The target was thioredoxin from Clostridia, with the sequence: MSVNAVEKIKFQTEVLESTKPVVVDFWAPWCGYCRRLAPAVERLEAEIGSKVTVLKADIDELPEIAQQYEIDTIPTLILFKDGKEADRVVNPPSQDAVEEWLKTNQVL

The starting nanobody, numbered sequentially along its chain, was: QLQLVESGGGLVQAGGSMRLSCAASGTIFLGYVGWHRQAPGKQRELVAKIVDDTPSYDDSVKGRFTISRDNTKNTVYLQMNSLKVEDTAVYYCAAFPSELSGRIYWGQGTQVTVSS

All structures and binding outcomes described here were predicted computationally rather than measured.

## Mutant 1: I104L

In the binder's CDR3, I104 formed a backbone hydrogen bond with target D72 and packed against target I74. Once I104L was made, the binder was predicted to grip the target far more loosely than the parent sequence, which was retained. The mutant could not be placed reliably on the target. Since the two side chains are equal in size, the position probably depended on the β-branched shape of isoleucine.

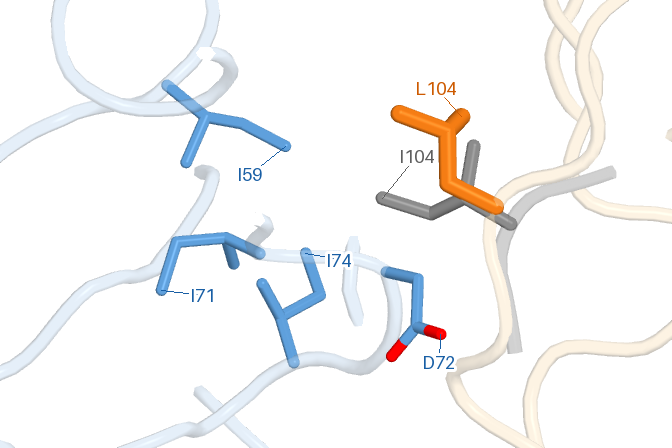
I104L beside target I59, I71, D72 and I74, with the old side chain in gray, the new one in orange and target residues in blue. The close-ups each come from a single predicted structure, whose polar contacts are dashed; only those that persist from model to model count as bonds in the text.

## Mutant 2: L100I

L100, in CDR3, hydrogen-bonded through its backbone to target Y33. L100I yielded a predicted binder roughly equivalent to the parent sequence and was not kept. The isoleucine only grazed Y33, suggesting that the lost bond had contributed little.

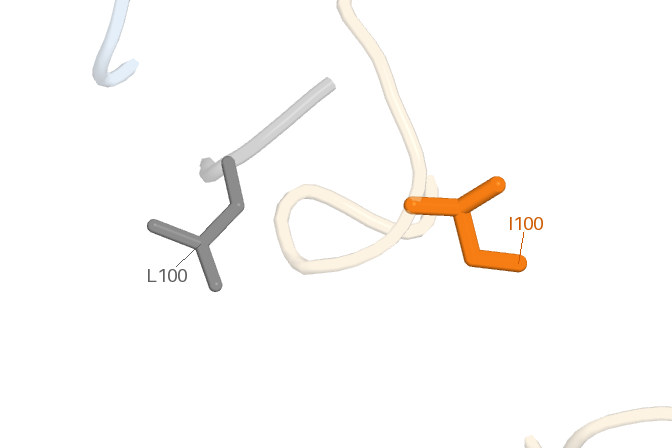
L100I, with the old binder superimposed on the new pose and no target residue near enough to draw.

## Mutant 3: F96L/G102A

Within CDR3, F96 lay against target W30, C31 and I74, while G102 paired with the backbone of I74. Following F96L/G102A, the modelled complex showed severely impaired binding, and both mutations were discarded. A102 kept the backbone bond and reached target Y33, but L96 no longer touched I74. Losing the ring's broad nonpolar surface may have been responsible, although the mutations were not tested separately.

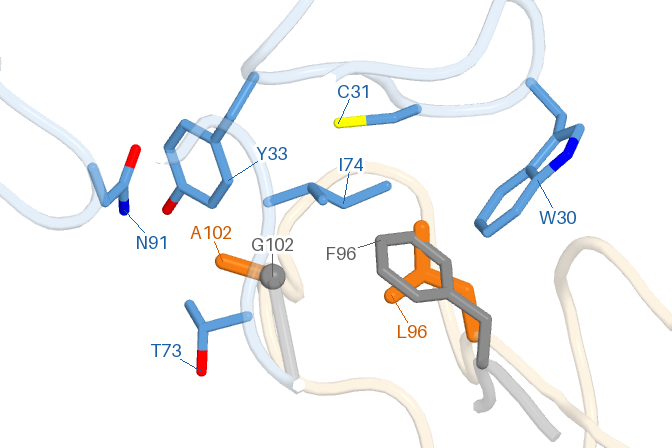
F96L/G102A with target W30, C31, Y33, T73, I74 and N91.

## Mutant 4: G102F/R103Q

Binder G102 offered only its backbone bond to target I74, and its neighbour R103 merely brushed target D72 and T73. The predicted verdict on G102F/R103Q was a gain, and this mutant became the parent sequence.

F102 preserved the backbone bond and packed against target T73 and V90, while Q103 hydrogen-bonded to the backbone of D72. That aspartate also gained packing from binder I104 and a hydrogen bond from framework W106, although binder L100 lost its bond to target Y33. Together, the mutations appeared to seat CDR3 more closely along the target's D72–I74 loop.

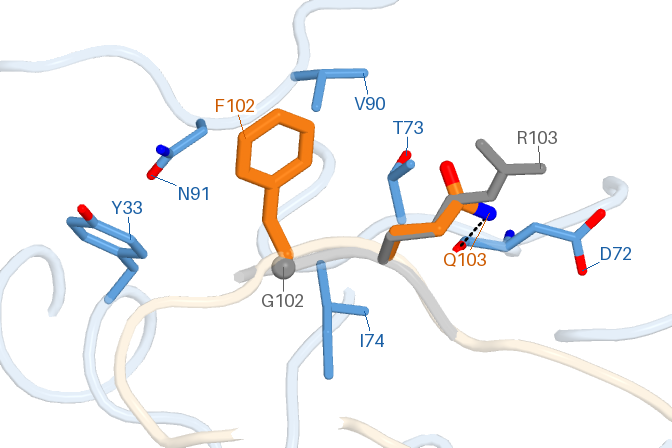
G102F/R103Q with target Y33, D72, T73, I74, V90 and N91.

## Mutant 5: Q103R

Q103R restored arginine in place of the glutamine that bonded to the backbone of target D72. In the modelled complex, this mutant bound less favorably than the parent sequence, so Q103 stayed. The arginine rested against target T73 without making the hydrogen bond. The reversion isolated a contribution from glutamine, most plausibly through that polar contact.

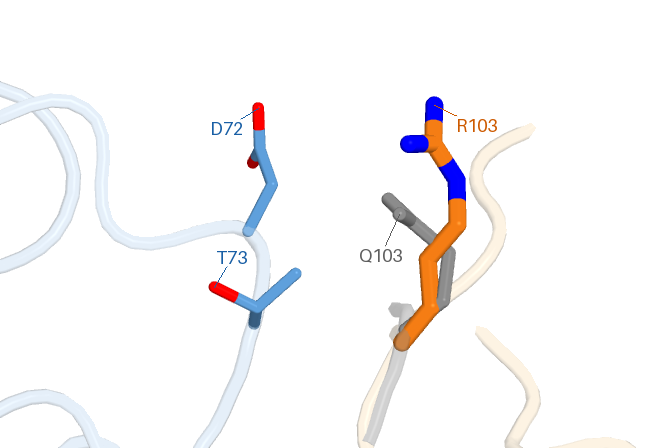
Q103R with target D72 and T73.

## Mutant 6: F96M

F96M replaced the CDR3 ring that contacted target W30, C31 and I74. With this mutation, the binder was expected to hold the target more loosely than the parent sequence, and F96 was retained. Methionine reached W30 and I74 but not C31, suggesting that a flexible chain covered this nonpolar patch less completely than a flat ring.

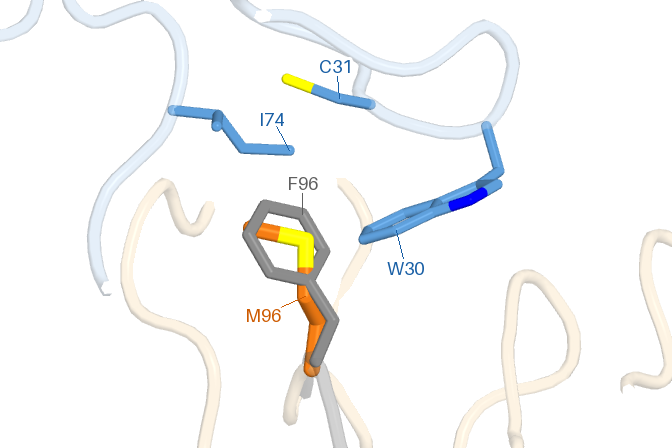
F96M with target W30, C31 and I74.

## Mutant 7: G31Y

G31, in the binder's CDR1, had no persistent contact with the target. G31Y yielded a tighter predicted binder and was incorporated into the parent sequence. The tyrosine packed against target W30, and further packing appeared between binder Y32 and target D60 and between binder E99 and target R35. The gain probably came from covering more of the large tryptophan side chain, perhaps helped by those adjustments elsewhere.

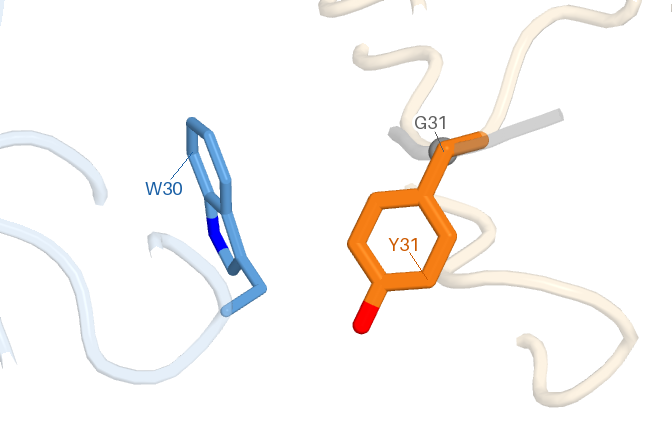
G31Y with target W30.

## Mutant 8: I104Y

Binder I104 now packed against target D72 and I74, besides pairing with the D72 backbone. Following I104Y, the complex showed greatly impaired predicted binding, and the mutation was rejected. Tyrosine kept the backbone bond but lay against target W30 and I59 instead. Binder Q38 lost its hydrogen bond to target Q67, and binder E99 its packing against target R35. The larger ring may have shifted the binder enough to disturb distant contacts.

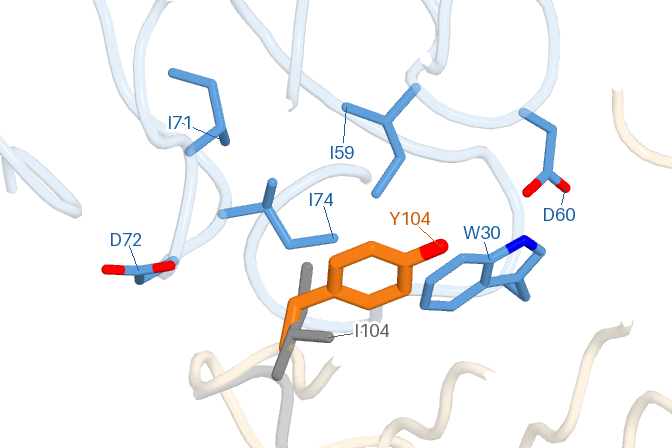
I104Y with target W30, I59, D60, I71, D72 and I74.

## Mutant 9: Y31H/E99R

Binder Y31 rested against target W30, while E99 in CDR3 shared a backbone bond with target G32 and both packed and formed a salt bridge with target R35. Y31H/E99R received a neutral computed verdict, leaving the parent sequence in place. H31 kept the W30 packing and hydrogen-bonded to that residue's backbone, whereas R99 retained only the G32 bond. Either the salt bridge mattered little or the histidine compensated for its loss.

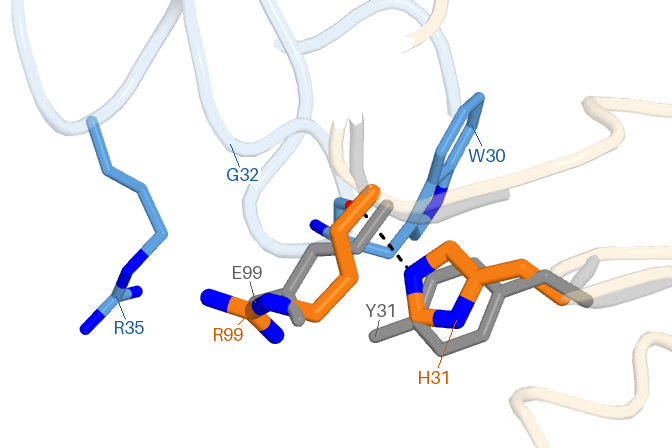
Y31H/E99R with target W30, G32 and R35.

## Mutant 10: Y31F

Y31F removed the hydroxyl from a CDR1 ring lying against target W30. In the predictions, the mutant bound about as favorably as the parent sequence, which was kept. Phenylalanine made the same contact, implying that the ring supplied most of the benefit at this position.

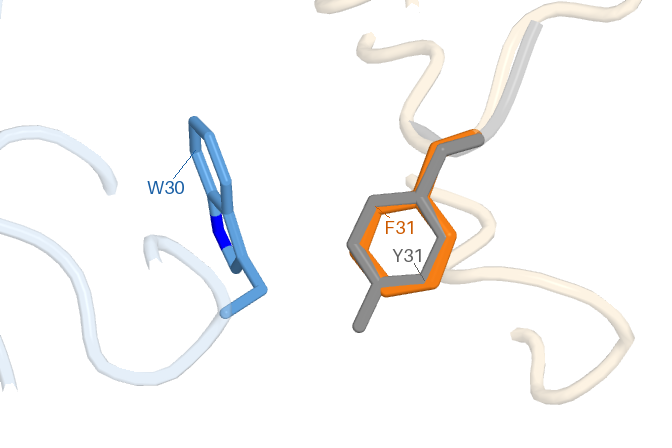
Y31F with target W30.

## Mutant 11: Y31L/Y32N

Binder Y31 and Y32 both touched target W30, and Y32 also packed against and hydrogen-bonded to target D60. Once Y31L/Y32N was made, the predicted grip was far looser than that of the parent sequence, and the pair was discarded. No dependable pose emerged. Removing both rings plausibly left W30 poorly covered, but neither mutation could be blamed individually.

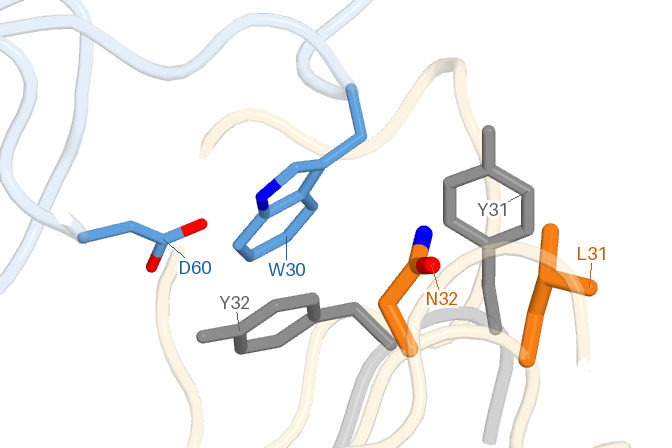
Y31L/Y32N with target W30 and D60.

## Mutant 12: E99D/F102N

In CDR3, E99 engaged target G32 and R35, while F102 contacted target T73 and the backbone of I74. E99D/F102N yielded a much looser binder in the model and was not carried forward. D99 kept the backbone bond and salt bridge but lost the packing against R35. N102 kept the contacts of F102 and added target Y33. These modest changes did not explain so large a loss, although partly burying a polar amide at position 102 may have been costly.

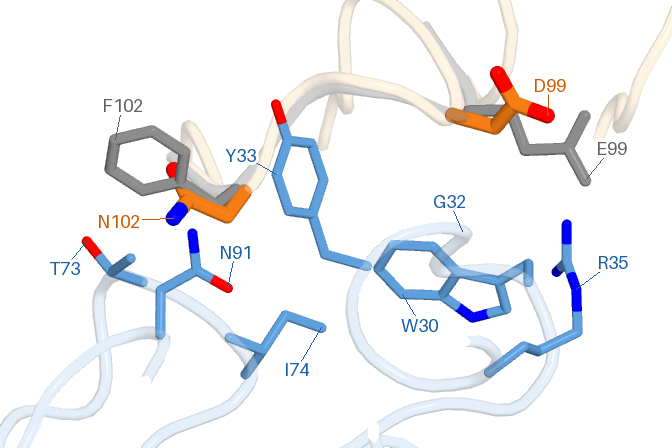
E99D/F102N with target W30, G32, Y33, R35, T73, I74 and N91.

## Mutant 13: I104N

I104N placed a polar side chain where the binder's isoleucine met target D72 and I74. Following this mutation, computed binding was sharply impaired, and I104 was retained. The pose was too uncertain to assign contacts. Taken with the leucine and tyrosine mutants, the result suggested a need for both hydrophobicity and a particular shape.

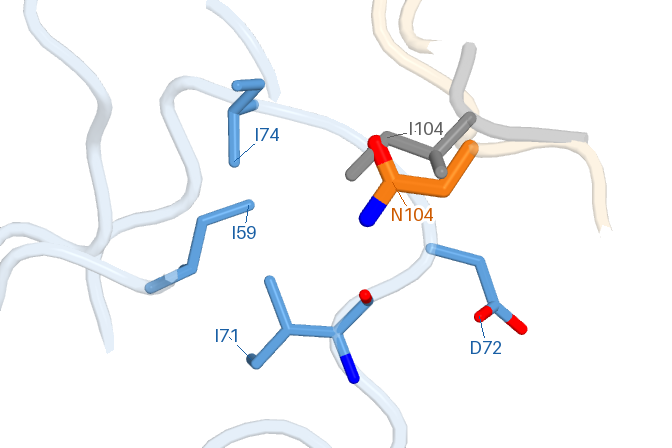
I104N, superimposed on the earlier design's pose, with target I59, I71, D72 and I74.

## Mutant 14: L100S

By this stage, binder L100 made only glancing contact with target Y33. The predicted verdict on L100S was neutral, and leucine remained. Serine was just as marginally engaged with Y33. Tolerance of both isoleucine and a small polar residue suggested that this side chain lay at the periphery of the interface.

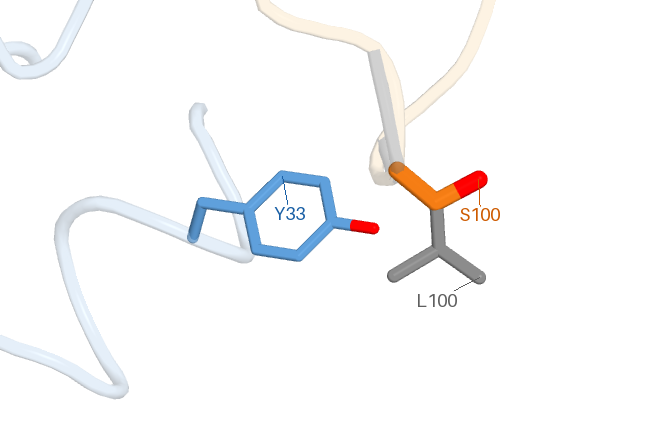
L100S with target Y33.

## Mutant 15: Y32M

Y32M replaced the CDR1 tyrosine that spanned target W30 and D60 and hydrogen-bonded to the latter. In the modelled complex, the mutant bound far less favorably than the parent sequence and was set aside. Its orientation on the target was unresolved. Methionine has neither a ring to lay against tryptophan nor a hydroxyl to offer aspartate, and either absence could have mattered.

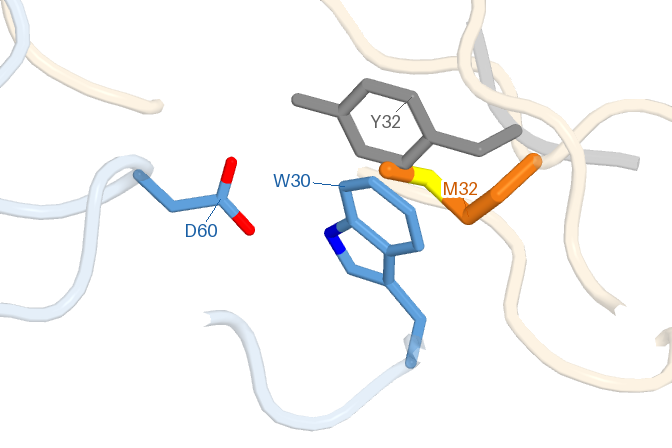
Y32M with target W30 and D60.

## Mutant 16: Y32V

Y32V exchanged the same tyrosine, with its contacts to target W30 and D60, for a short branched residue. The binder was then expected to grip far more weakly than the parent sequence, so Y32 stayed. Again, no trustworthy pose was obtained. Valine was probably too short to span both target residues, and its side chain could not form a hydrogen bond.

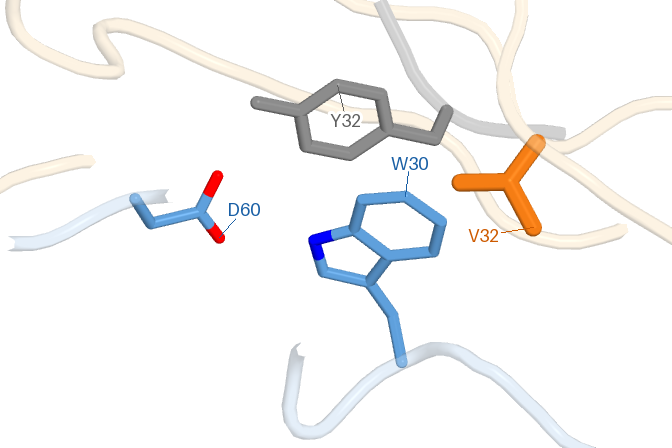
Y32V with target W30 and D60.

## Mutant 17: Y31L/Y32D

Y31L/Y32D replaced both CDR1 rings on target W30, including the one bonded to target D60. It yielded a far looser predicted binder, and the parent sequence was unchanged. The complex could not be modelled with confidence. An aspartate near D60 might have been repelled, but the neutral replacements of Y32 had also fared badly, making loss of the tyrosine the simpler explanation.

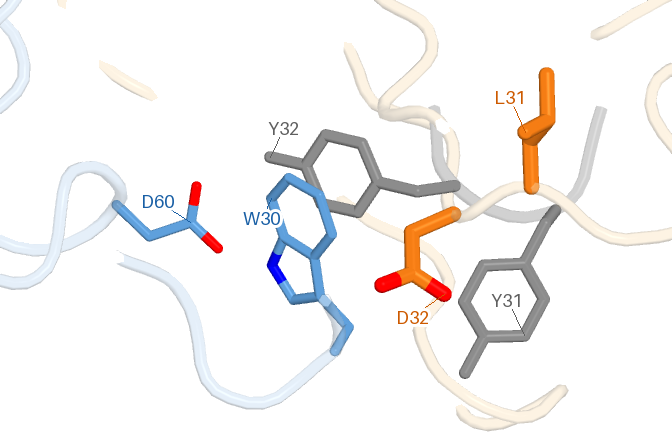
Y31L/Y32D, superimposed on the earlier design's pose, with target W30 and D60.

## Mutant 18: F102I

Binder F102 lay against target T73 and paired with the backbone of target I74. Following F102I, the complex showed improved predicted binding, and the mutation was adopted. Isoleucine preserved the backbone bond and packed against target Y33 and N91 instead of T73. A compact hydrophobic side chain may have fitted better here, and β-branching tends to favor the extended conformation suited to backbone pairing.

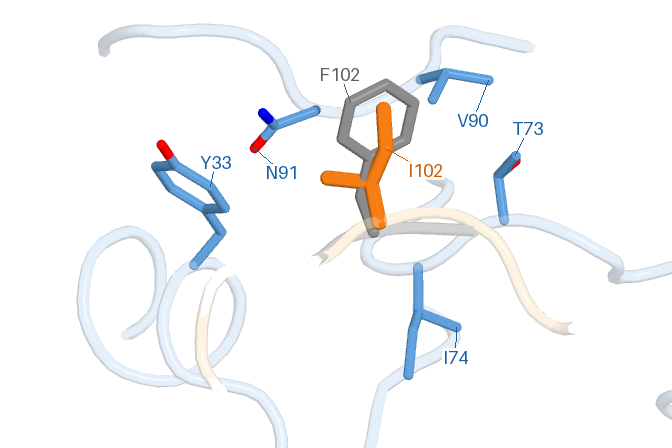
F102I with target Y33, T73, I74, V90 and N91.

## What the predictions favored

The best design overall carried G31Y/G102I/R103Q. It was predicted to bind far better than the starting nanobody, with a confidently modelled interface, and its sequence was: QLQLVESGGGLVQAGGSMRLSCAASGTIFLYYVGWHRQAPGKQRELVAKIVDDTPSYDDSVKGRFTISRDNTKNTVYLQMNSLKVEDTAVYYCAAFPSELSIQIYWGQGTQVTVSS

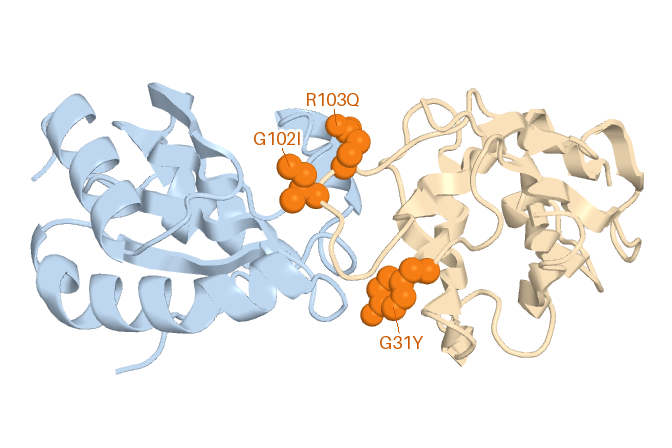
The whole final complex, with the target in pale blue, the binder in pale orange and side chains that differ from the start as orange spheres.

The predictions favored a binder that surrounded target W30 with aromatic side chains. Tyrosine was preferred at binder position 32, where it also hydrogen-bonded to target D60, and phenylalanine at position 96, where it extended across target C31 and I74. Position 31 benefited from a ring but was less selective. Phenylalanine served about as well as tyrosine, although Y31 also bonded to the W30 backbone in the final design.

They also favored a CDR3 that paired, backbone to backbone, with the target's D72–I74 loop. Isoleucine was the best residue tried at both 102 and 104, and glutamine between them outperformed arginine, probably by bonding to the D72 backbone. Around these two regions, binder K49 formed a salt bridge with target D60, binder V51 touched target W30, and framework residues Q38, Q43, R44, L46 and W106 contacted a surface comprising target D60, E64, Q67 and D72. These binder positions were never mutated, so their importance remained untested.

The changes most clearly disfavored were removal of the tyrosine at binder position 32 and any tested departure from the shape, size or hydrophobicity of I104. Aliphatic replacements for F96 also fared poorly, as did alanine or asparagine at 102, though the latter two were seen only in double mutants. Position 100 tolerated both substitutions tried, and the salt bridge from E99 appeared dispensable, at least alongside Y31H.